A tryptophan on one strand of the ribosomal silencing factor RsfS, from a Chloroflexota bacterium, marked a site bordered by tyrosine-bearing helical turns and an arginine-rich N-terminal tail. A nanobody (VHH) was modelled against this surface. All structures and binding outcomes described here were predicted computationally, and none was measured.

Target sequence: MERPRRVKSPRKLPRKAEPQGILDFAHLAIDAVESKKGSAIVLLDVRNLSMFTDYFLICSGESERQIKAIAGGVQEALDTGGLRRLGHEGSAESGWVLLDYGDLMVHIFAPEQRDYYDLEELWKEAPRVVTIQ

Starting nanobody: QVKLEESGGGLVQAGGSLRLSCAASGSINSGFVMGWFRQAPGKEREFVADINLRKDTTYYADSVKGRFTIYRDNYKNTVYLQMNSLKPEDTAVYYCNAGDLGSFINYWGQGTQVTVSS

Predicted structure:
């Protein structure tokens, strides 16, 4: 199974003001993750660090089936809230799903892949807006 | 920009070995994962193995565990795939990939043919 793949133009850095709408969508996504029993939820503010997006939501699913359920739940919640998905990359079978909403990127990992890619260490300078065990 | 150049493909008998090389040039850094995918005729491209350049750790598809070894040259942006105990089902075009974990942009090589005869 393939890693998430994207071709995306760099964004101008940094963004100075926090967009209230995107944080509301991030909380809708977090609620959806929790409703599907997803775990280890982290929301990272990467506005001053990334040329490509504003926030990473990172969470874990313990099985391929749970990862699919989390991804579906997040997609349903954000679609209902009016945030258009720009991309869906990776797969539950690979243990890493990326849902791209532009200013928000949602990463759903199996625990092994989460430790292997270790995005949290790579982005350790980003403020943690939300942390839920 | 990142440019990838593969080499080392060829024809080999089942049970044999080959080593693939992938030389990277351009803006490669420790925030990348480098590795190999393969595509057999009529099939989708599938993951083979990669190495996390920051952590120097590796990950393998189940179908190649124990037979293939990925490693890097610490002084070059070059990644190798040692393929042992080759089987006819390993026949495919092998593509080098470099994935930037910062941007999630992926770069691909042109591919190198590996053919394993029975």
């Amino acid at each position: 199974m393939e890693r998430p793949r994207r071709v995306k133009s760099p964004r101008k850095l940094p963004r100075k003001a926090e967009p209230q709408g995107i944080l509301d969508f991030a909380h809708l996504a977090i609620d959806a993750v929790e409703s599907k029993k997803g775990s280890a939820i982290v929301l990272l503010d990467v506005r001053n660090l990334s040329m490509f997006t504003d926030y990473f939501l990172i969470c874990s699913g313990e099985s391929e089936r749970q990862i699919k359920a989390i991804a579906g739940g997040v997609q349903e919640a954000l679609d209902t809230g009016g945030l258009r998905r720009l991309g869906h990359e990776g797969s539950a079978e690979s243990g890493w799903v990326l849902l791209d909403y532009g200013d928000l990127m949602v990463h759903i990992f199996a625990p092994e892949q989460r430790d292997y890619y270790d995005l949290e260490e790579l982005w350790k300078e980003a403020p943690r807006v939300v942390t839920i065990q | 920009q990142v440019k990838l150049e593969e080499s080392g493909g060829g024809l080999v008998q089942a049970g044999g070995s080959l080593r693939l090389s992938c030389a990277a040039s351009g803006s490669i850094n420790s925030g990348f994962v480098m590795g190999w995918f393969r595509q057999a005729p009529g099939k989708e491209r599938e993951f083979v193995a990669d190495i996390n350049l920051r952590k120097d750790t590796t990950y393998y598809a189940d179908s190649v565990k124990g037979r293939f070894t990925i490693y890097r040259d610490n002084y070059k942006n070059t990644v190798y795939l040692q393929m042992n105990s080759l089987k006819p089902e390993d026949t495919a075009v092998y593509y080098c990939n470099a994935g930037d974990l910062g941007s999630f942009i992926n770069y691909w090589g042109q591919g190198t043919q590996v053919t394993v005869s029975s």

Residues are numbered sequentially along each chain, not by an antibody scheme. Every replacement was made in the nanobody, and each trial was compared with the template, the best design up to that point.

## Trial 1: T58Q and F104L

T58, in CDR2, grazed target Y116. F104, in CDR3, lay against target R6, F56, W96, L98, M105, H107 and L119 and formed a backbone hydrogen bond with R6. Predicted affinity was essentially unchanged, and the template stayed. Q58 remained marginal, while L104 kept target W96, L98 and H107 and added V7, suggesting that a smaller hydrophobe could serve in this pocket.

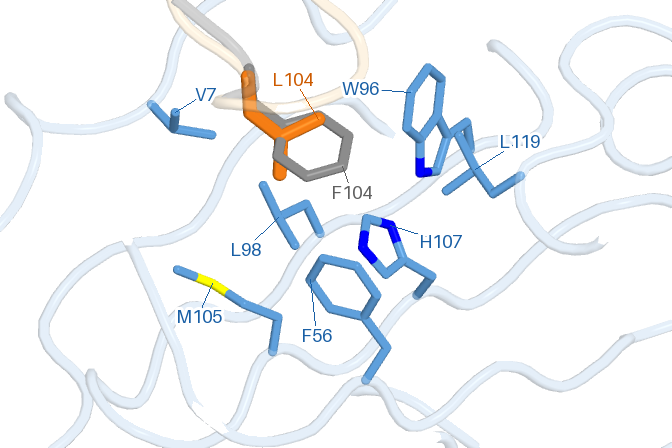
F104L near target W96, L98 and H107, with the old side chain gray, the new one orange and target residues blue. The close-ups each come from a single predicted structure, whose polar contacts are dashed; the text follows the consensus of the predictions, so the two can differ.

## Trial 2: S103G and N106R

In CDR3, S103 rested on target F52, while N106 touched target R5 and hydrogen-bonded to R3 and the P4 backbone. The variant was expected to be a much weaker binder and was dropped. It could not be placed reliably on the target. An arginine beside the positive tail may have been repelled, although glycine could also have loosened the loop.

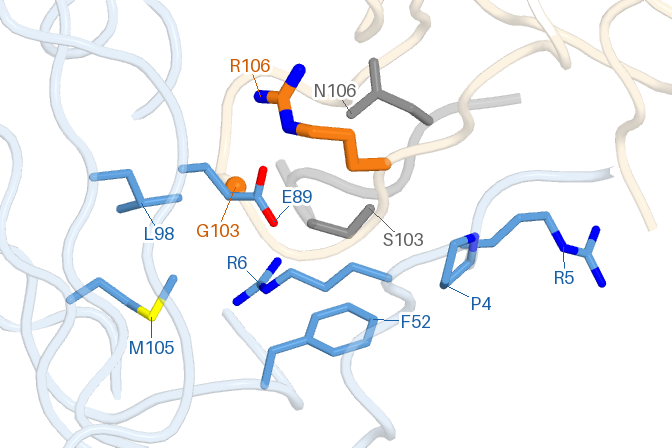
N106R and S103G with target P4, R5, R6 and F52.

## Trial 3: L53W and G99L

L53, in CDR2, had no consistent partner, and G99, in CDR3, only brushed target R3. The modelled interface improved, and this design became the template. W53 made no lasting contact, but L99 reached target W96, and neighbouring L101 exchanged target Y117 for L122. Covering the indole with a nonpolar side chain was the likelier benefit, though neither replacement was tested alone.

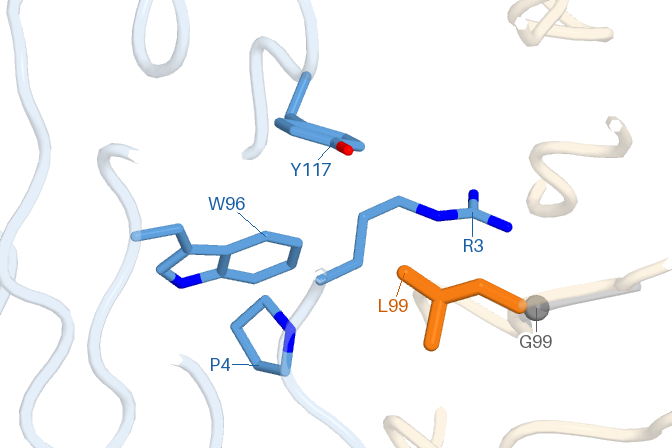
G99L beside target R3, W96 and Y117.

## Trial 4: T57F and L101E

T57, in CDR2, lay at the edge of target Y116, and L101 sat against target W96, L119 and L122. The pair was predicted to destabilize the complex severely and was discarded. No dependable binding geometry emerged. Burying a carboxylate among nonpolar residues was a plausible cause, though the bulk of F57 may have contributed.

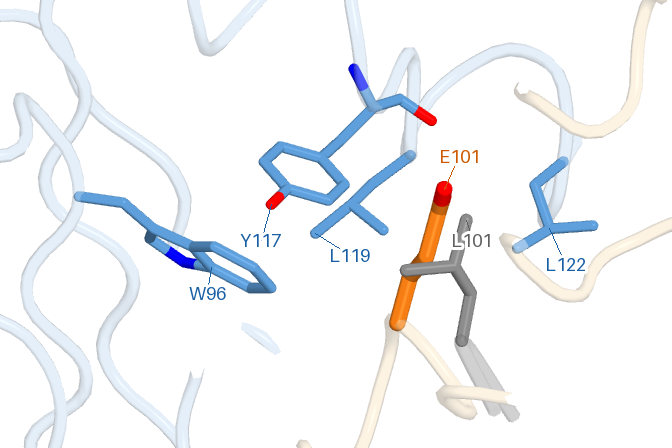
L101E among target W96, Y117, L119 and L122.

## Trial 5: L99D and G102Y

L99 covered target W96, and G102, in CDR3, skimmed target S50, F52 and W123. Predicted affinity was lower, so the template was retained. Y102 settled on target L122 and W123, but D99 almost lost W96. Exchanging hydrophobic cover for a charge probably cost more than the tyrosine supplied.

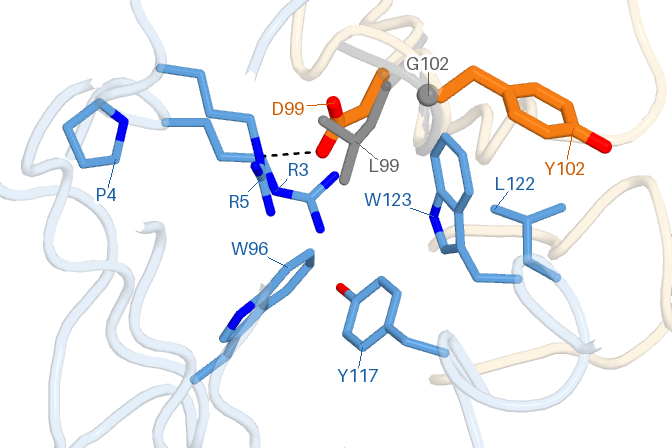
G102Y and L99D with target W96, L122 and W123.

## Trial 6: Y59V and L101F

Y59, in CDR2, leaned on target E112 and Y116 and hydrogen-bonded to Q113, while L101 met target W96, L119 and L122. The modelled interface deteriorated sharply, and the variant was set aside. V59 retained only target Y116. F101 kept the leucine's partners and added target Y117, so the visible loss was at position 59, although the larger ring may also have fitted poorly.

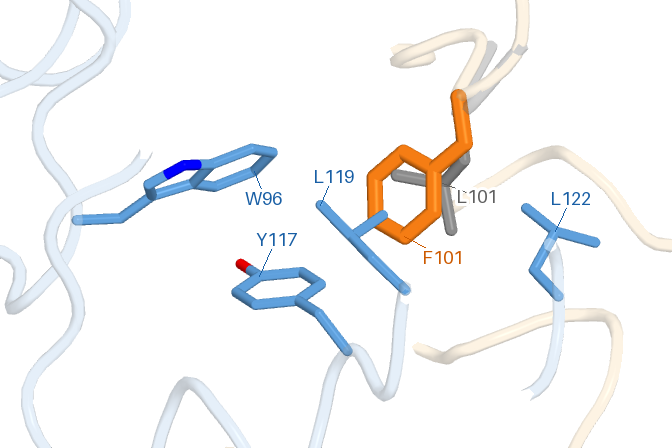
L101F against target W96, Y117, L119 and L122.

## Trial 7: S30D and G102Y

S30, in CDR1, had no regular contact, and G102 lay loosely near target S50, F52 and W123. This design was expected to be a much stronger binder and became the template. D30 just reached target L122, Y102 lay against L122 and W123, and the nanobody's L101 shifted from L122 back to Y117. The tyrosine probably helped by covering nonpolar surface, which would implicate L99D in trial 5, but D30 may have shared the credit.

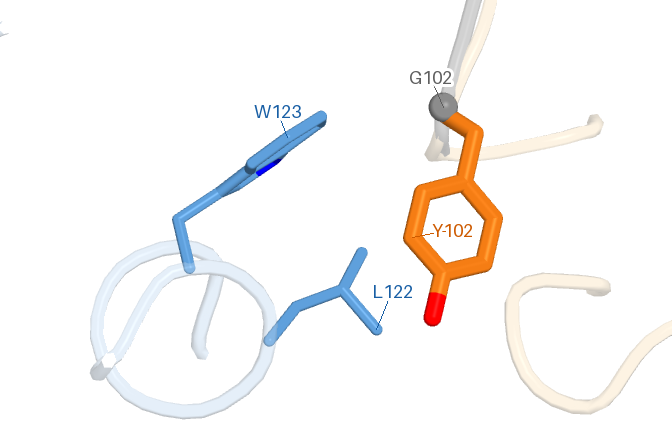
G102Y beside target L122 and W123.

## Trial 8: D30Y and I51Y

D30 made glancing contact with target L122, as did I51, in CDR2, with target Y116. Together the replacements were predicted to impair binding, and neither was kept. Y30 pressed on target L122, Y51 stayed peripheral, and the nanobody's R54 gained a salt bridge to target E121 while its K55 lost a hydrogen bond to the D115 backbone. These mixed changes offered no clear explanation.

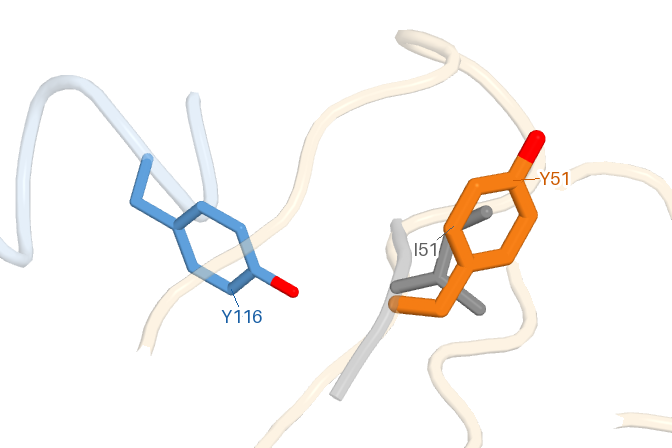
I51Y near target Y116.

## Trial 9: W53L and Y102R

W53 had no stable partner, whereas Y102 covered target L122 and W123. Predicted affinity held about level, leaving the template in place. L53 was equally detached, and R102 kept both partners, perhaps because its long chain and flat guanidinium group could lie along an indole. Neither aromatic ring appeared essential.

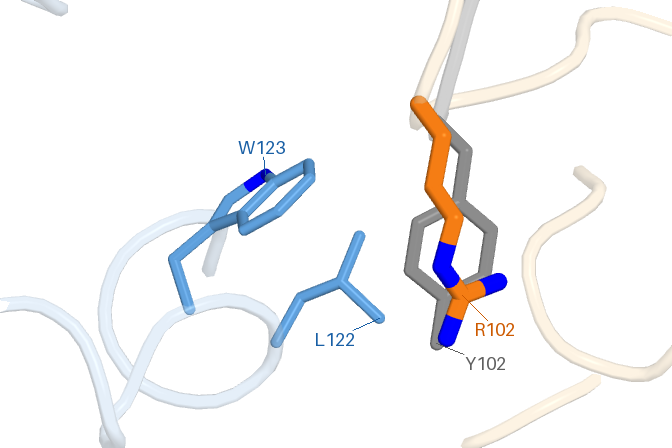
Y102R against target L122 and W123.

## Trial 10: D30Y and S103Y

D30 lightly touched target L122, and S103 lay on target F52. The variant was rejected, with far lower predicted affinity. Y30 found no consistent partner and Y103 still met F52, but the nanobody's F104 lost its backbone hydrogen bond to target R6. Extra bulk at 103 may have disturbed the loop, although D30Y had now appeared in two setbacks.

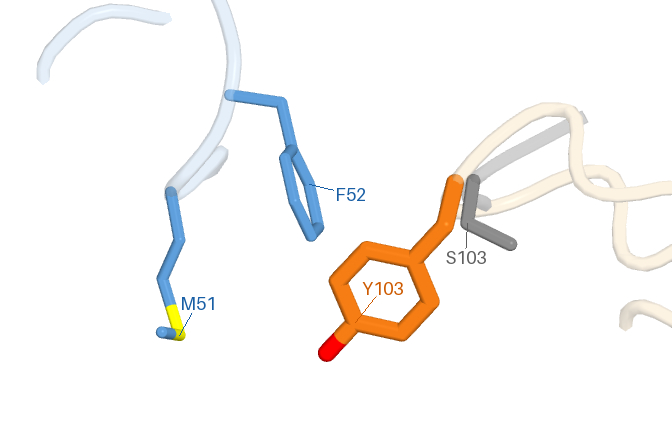
S103Y beside target M51 and F52.

## Trial 11: Y102F and F104G

Y102 rested on target L122 and W123, and F104 filled the pocket around target W96, L98 and H107. These replacements were predicted to impair binding greatly and were not adopted. F102 kept its partners, but G104 only grazed target L98. The nanobody shifted, and its D50 lost a salt bridge to target R3. The emptied pocket was the probable cause.

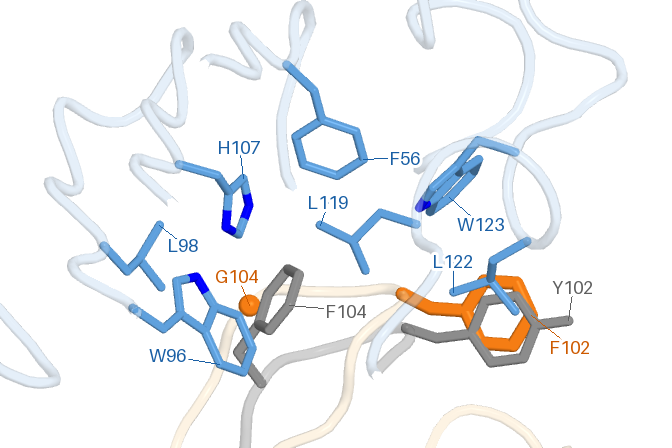
F104G and Y102F with target W96, L98, H107, L122 and W123.

## Trial 12: Y59D and Y102I

Y59 engaged target E112, Q113 and Y116, while Y102 contacted target L122 and W123. The result was expected to be a weaker binder, and the template stood. I102 preserved both contacts, but D59, like valine earlier, reached only Y116. Short side chains apparently could not span this helix, and aspartate may also have been repelled by target E112.

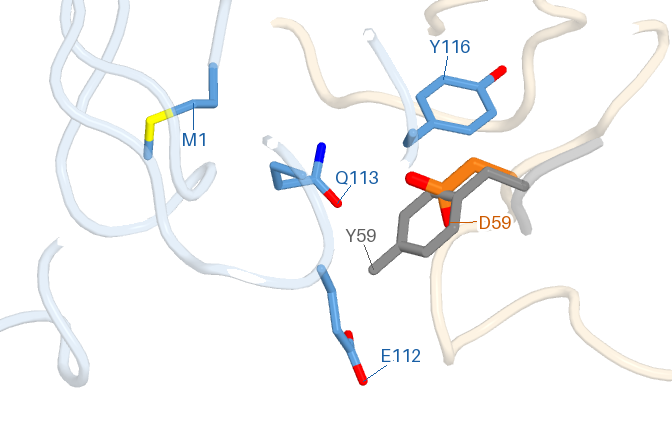
Y59D near target E112, Q113 and Y116.

## Trial 13: S103G and F104L

S103 touched target F52, and F104 occupied its pocket while bonding to the target R6 backbone. The modelled interface was about as good as before, and the template was unchanged. G103 drew away from F52, and L104 again held target W96, L98 and H107 without the R6 bond. Tolerance of glycine here pointed to N106R as the main problem in trial 2.

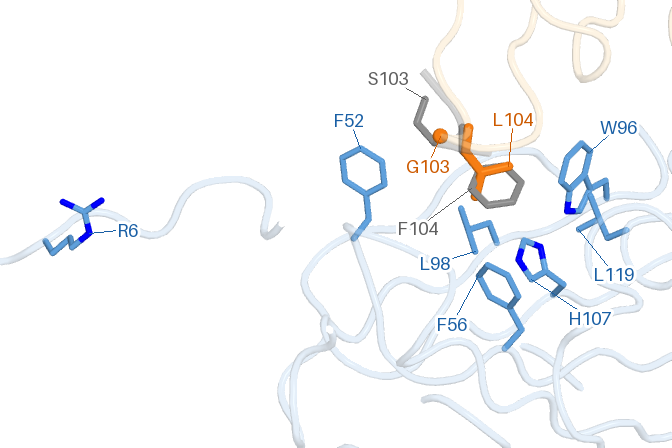
F104L and S103G with target F52, W96, L98 and H107.

## Trial 14: Y102V and F104A

Y102 spanned target L122 and W123, and F104 sat among target F56, W96, L98, H107 and L119. Predicted affinity fell steeply, and both replacements were discarded. V102 kept only W123, and A104 touched only target L98 and M105. As in trial 11, the nanobody moved and its D50 lost the salt bridge to target R3, suggesting that alanine was also too small to anchor the loop.

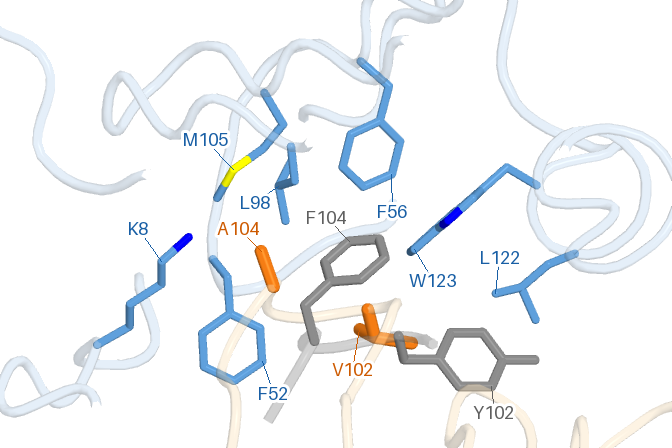
F104A and Y102V with target L98, M105, L122 and W123.

## Trial 15: N97Q and L101F

N97, at the base of CDR3, brushed target R3, and L101 lay on target W96, Y117 and L119. The pair was predicted to destabilize the complex markedly and was not carried forward. Q97 had no steady partner, F101 lost W96 while gaining a backbone hydrogen bond with target W123, and the nanobody's D50 and F37 parted from R3. Together with trial 6, this hinted that phenylalanine fitted poorly at 101, though it was never tested alone.

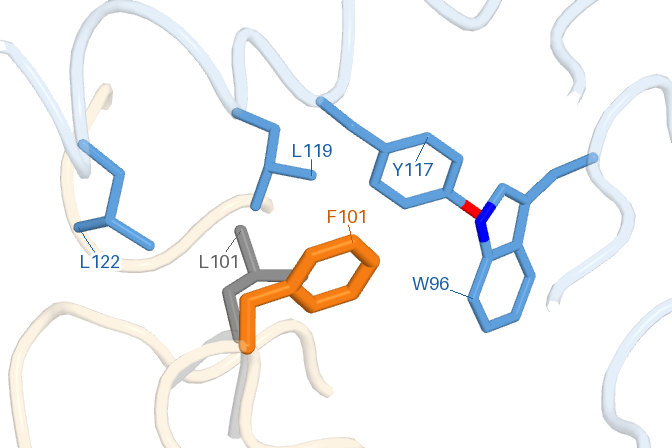
L101F with target W96, Y117, L119 and L122.

## What the predictions favored

The best design came from trial 7 and carried S30D, L53W, G99L and G102Y. Its interface was confidently modelled, and it was expected to be a much stronger binder than the starting nanobody.

Final nanobody: QVKLEESGGGLVQAGGSLRLSCAASGSINDGFVMGWFRQAPGKEREFVADINWRKDTTYYADSVKGRFTIYRDNYKNTVYLQMNSLKPEDTAVYYCNALDLYSFINYWGQGTQVTVSS

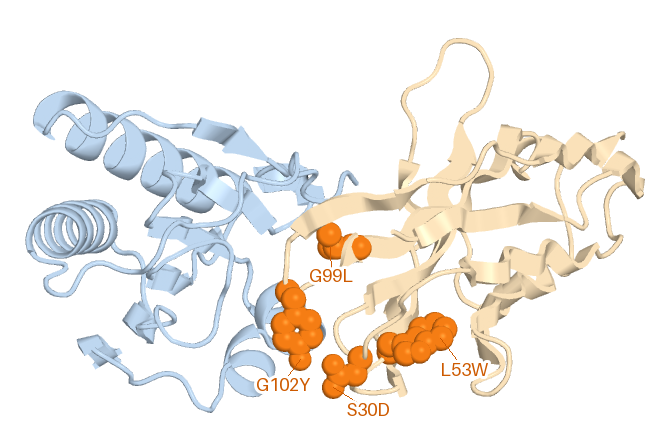
The final complex, with the target pale blue, the nanobody pale orange and side chains that differ from the start as orange spheres.

The predictions favored broad nonpolar coverage of the target's W96 region by CDR3: leucine at 99 and 101, and phenylalanine or leucine at 104. Position 102 suited a large side chain, tyrosine or arginine, lying across target L122 and W123, while 103 suited serine or glycine.

Around this core, the favored designs kept the nanobody's Y59 on target E112, Q113 and Y116, and its N106 beside the tail. They also retained untested polar contacts from the nanobody's D50 to target R3, N52 to Y116 and K55 to D118.

Because replacements came in pairs, the cautions remain inferences. The predictions argued against acidic residues at 99 or 101, phenylalanine at 101, glycine or alanine at 104, short side chains at 59, tyrosine at 30 or 103, and arginine at 106 beside the target's positive tail.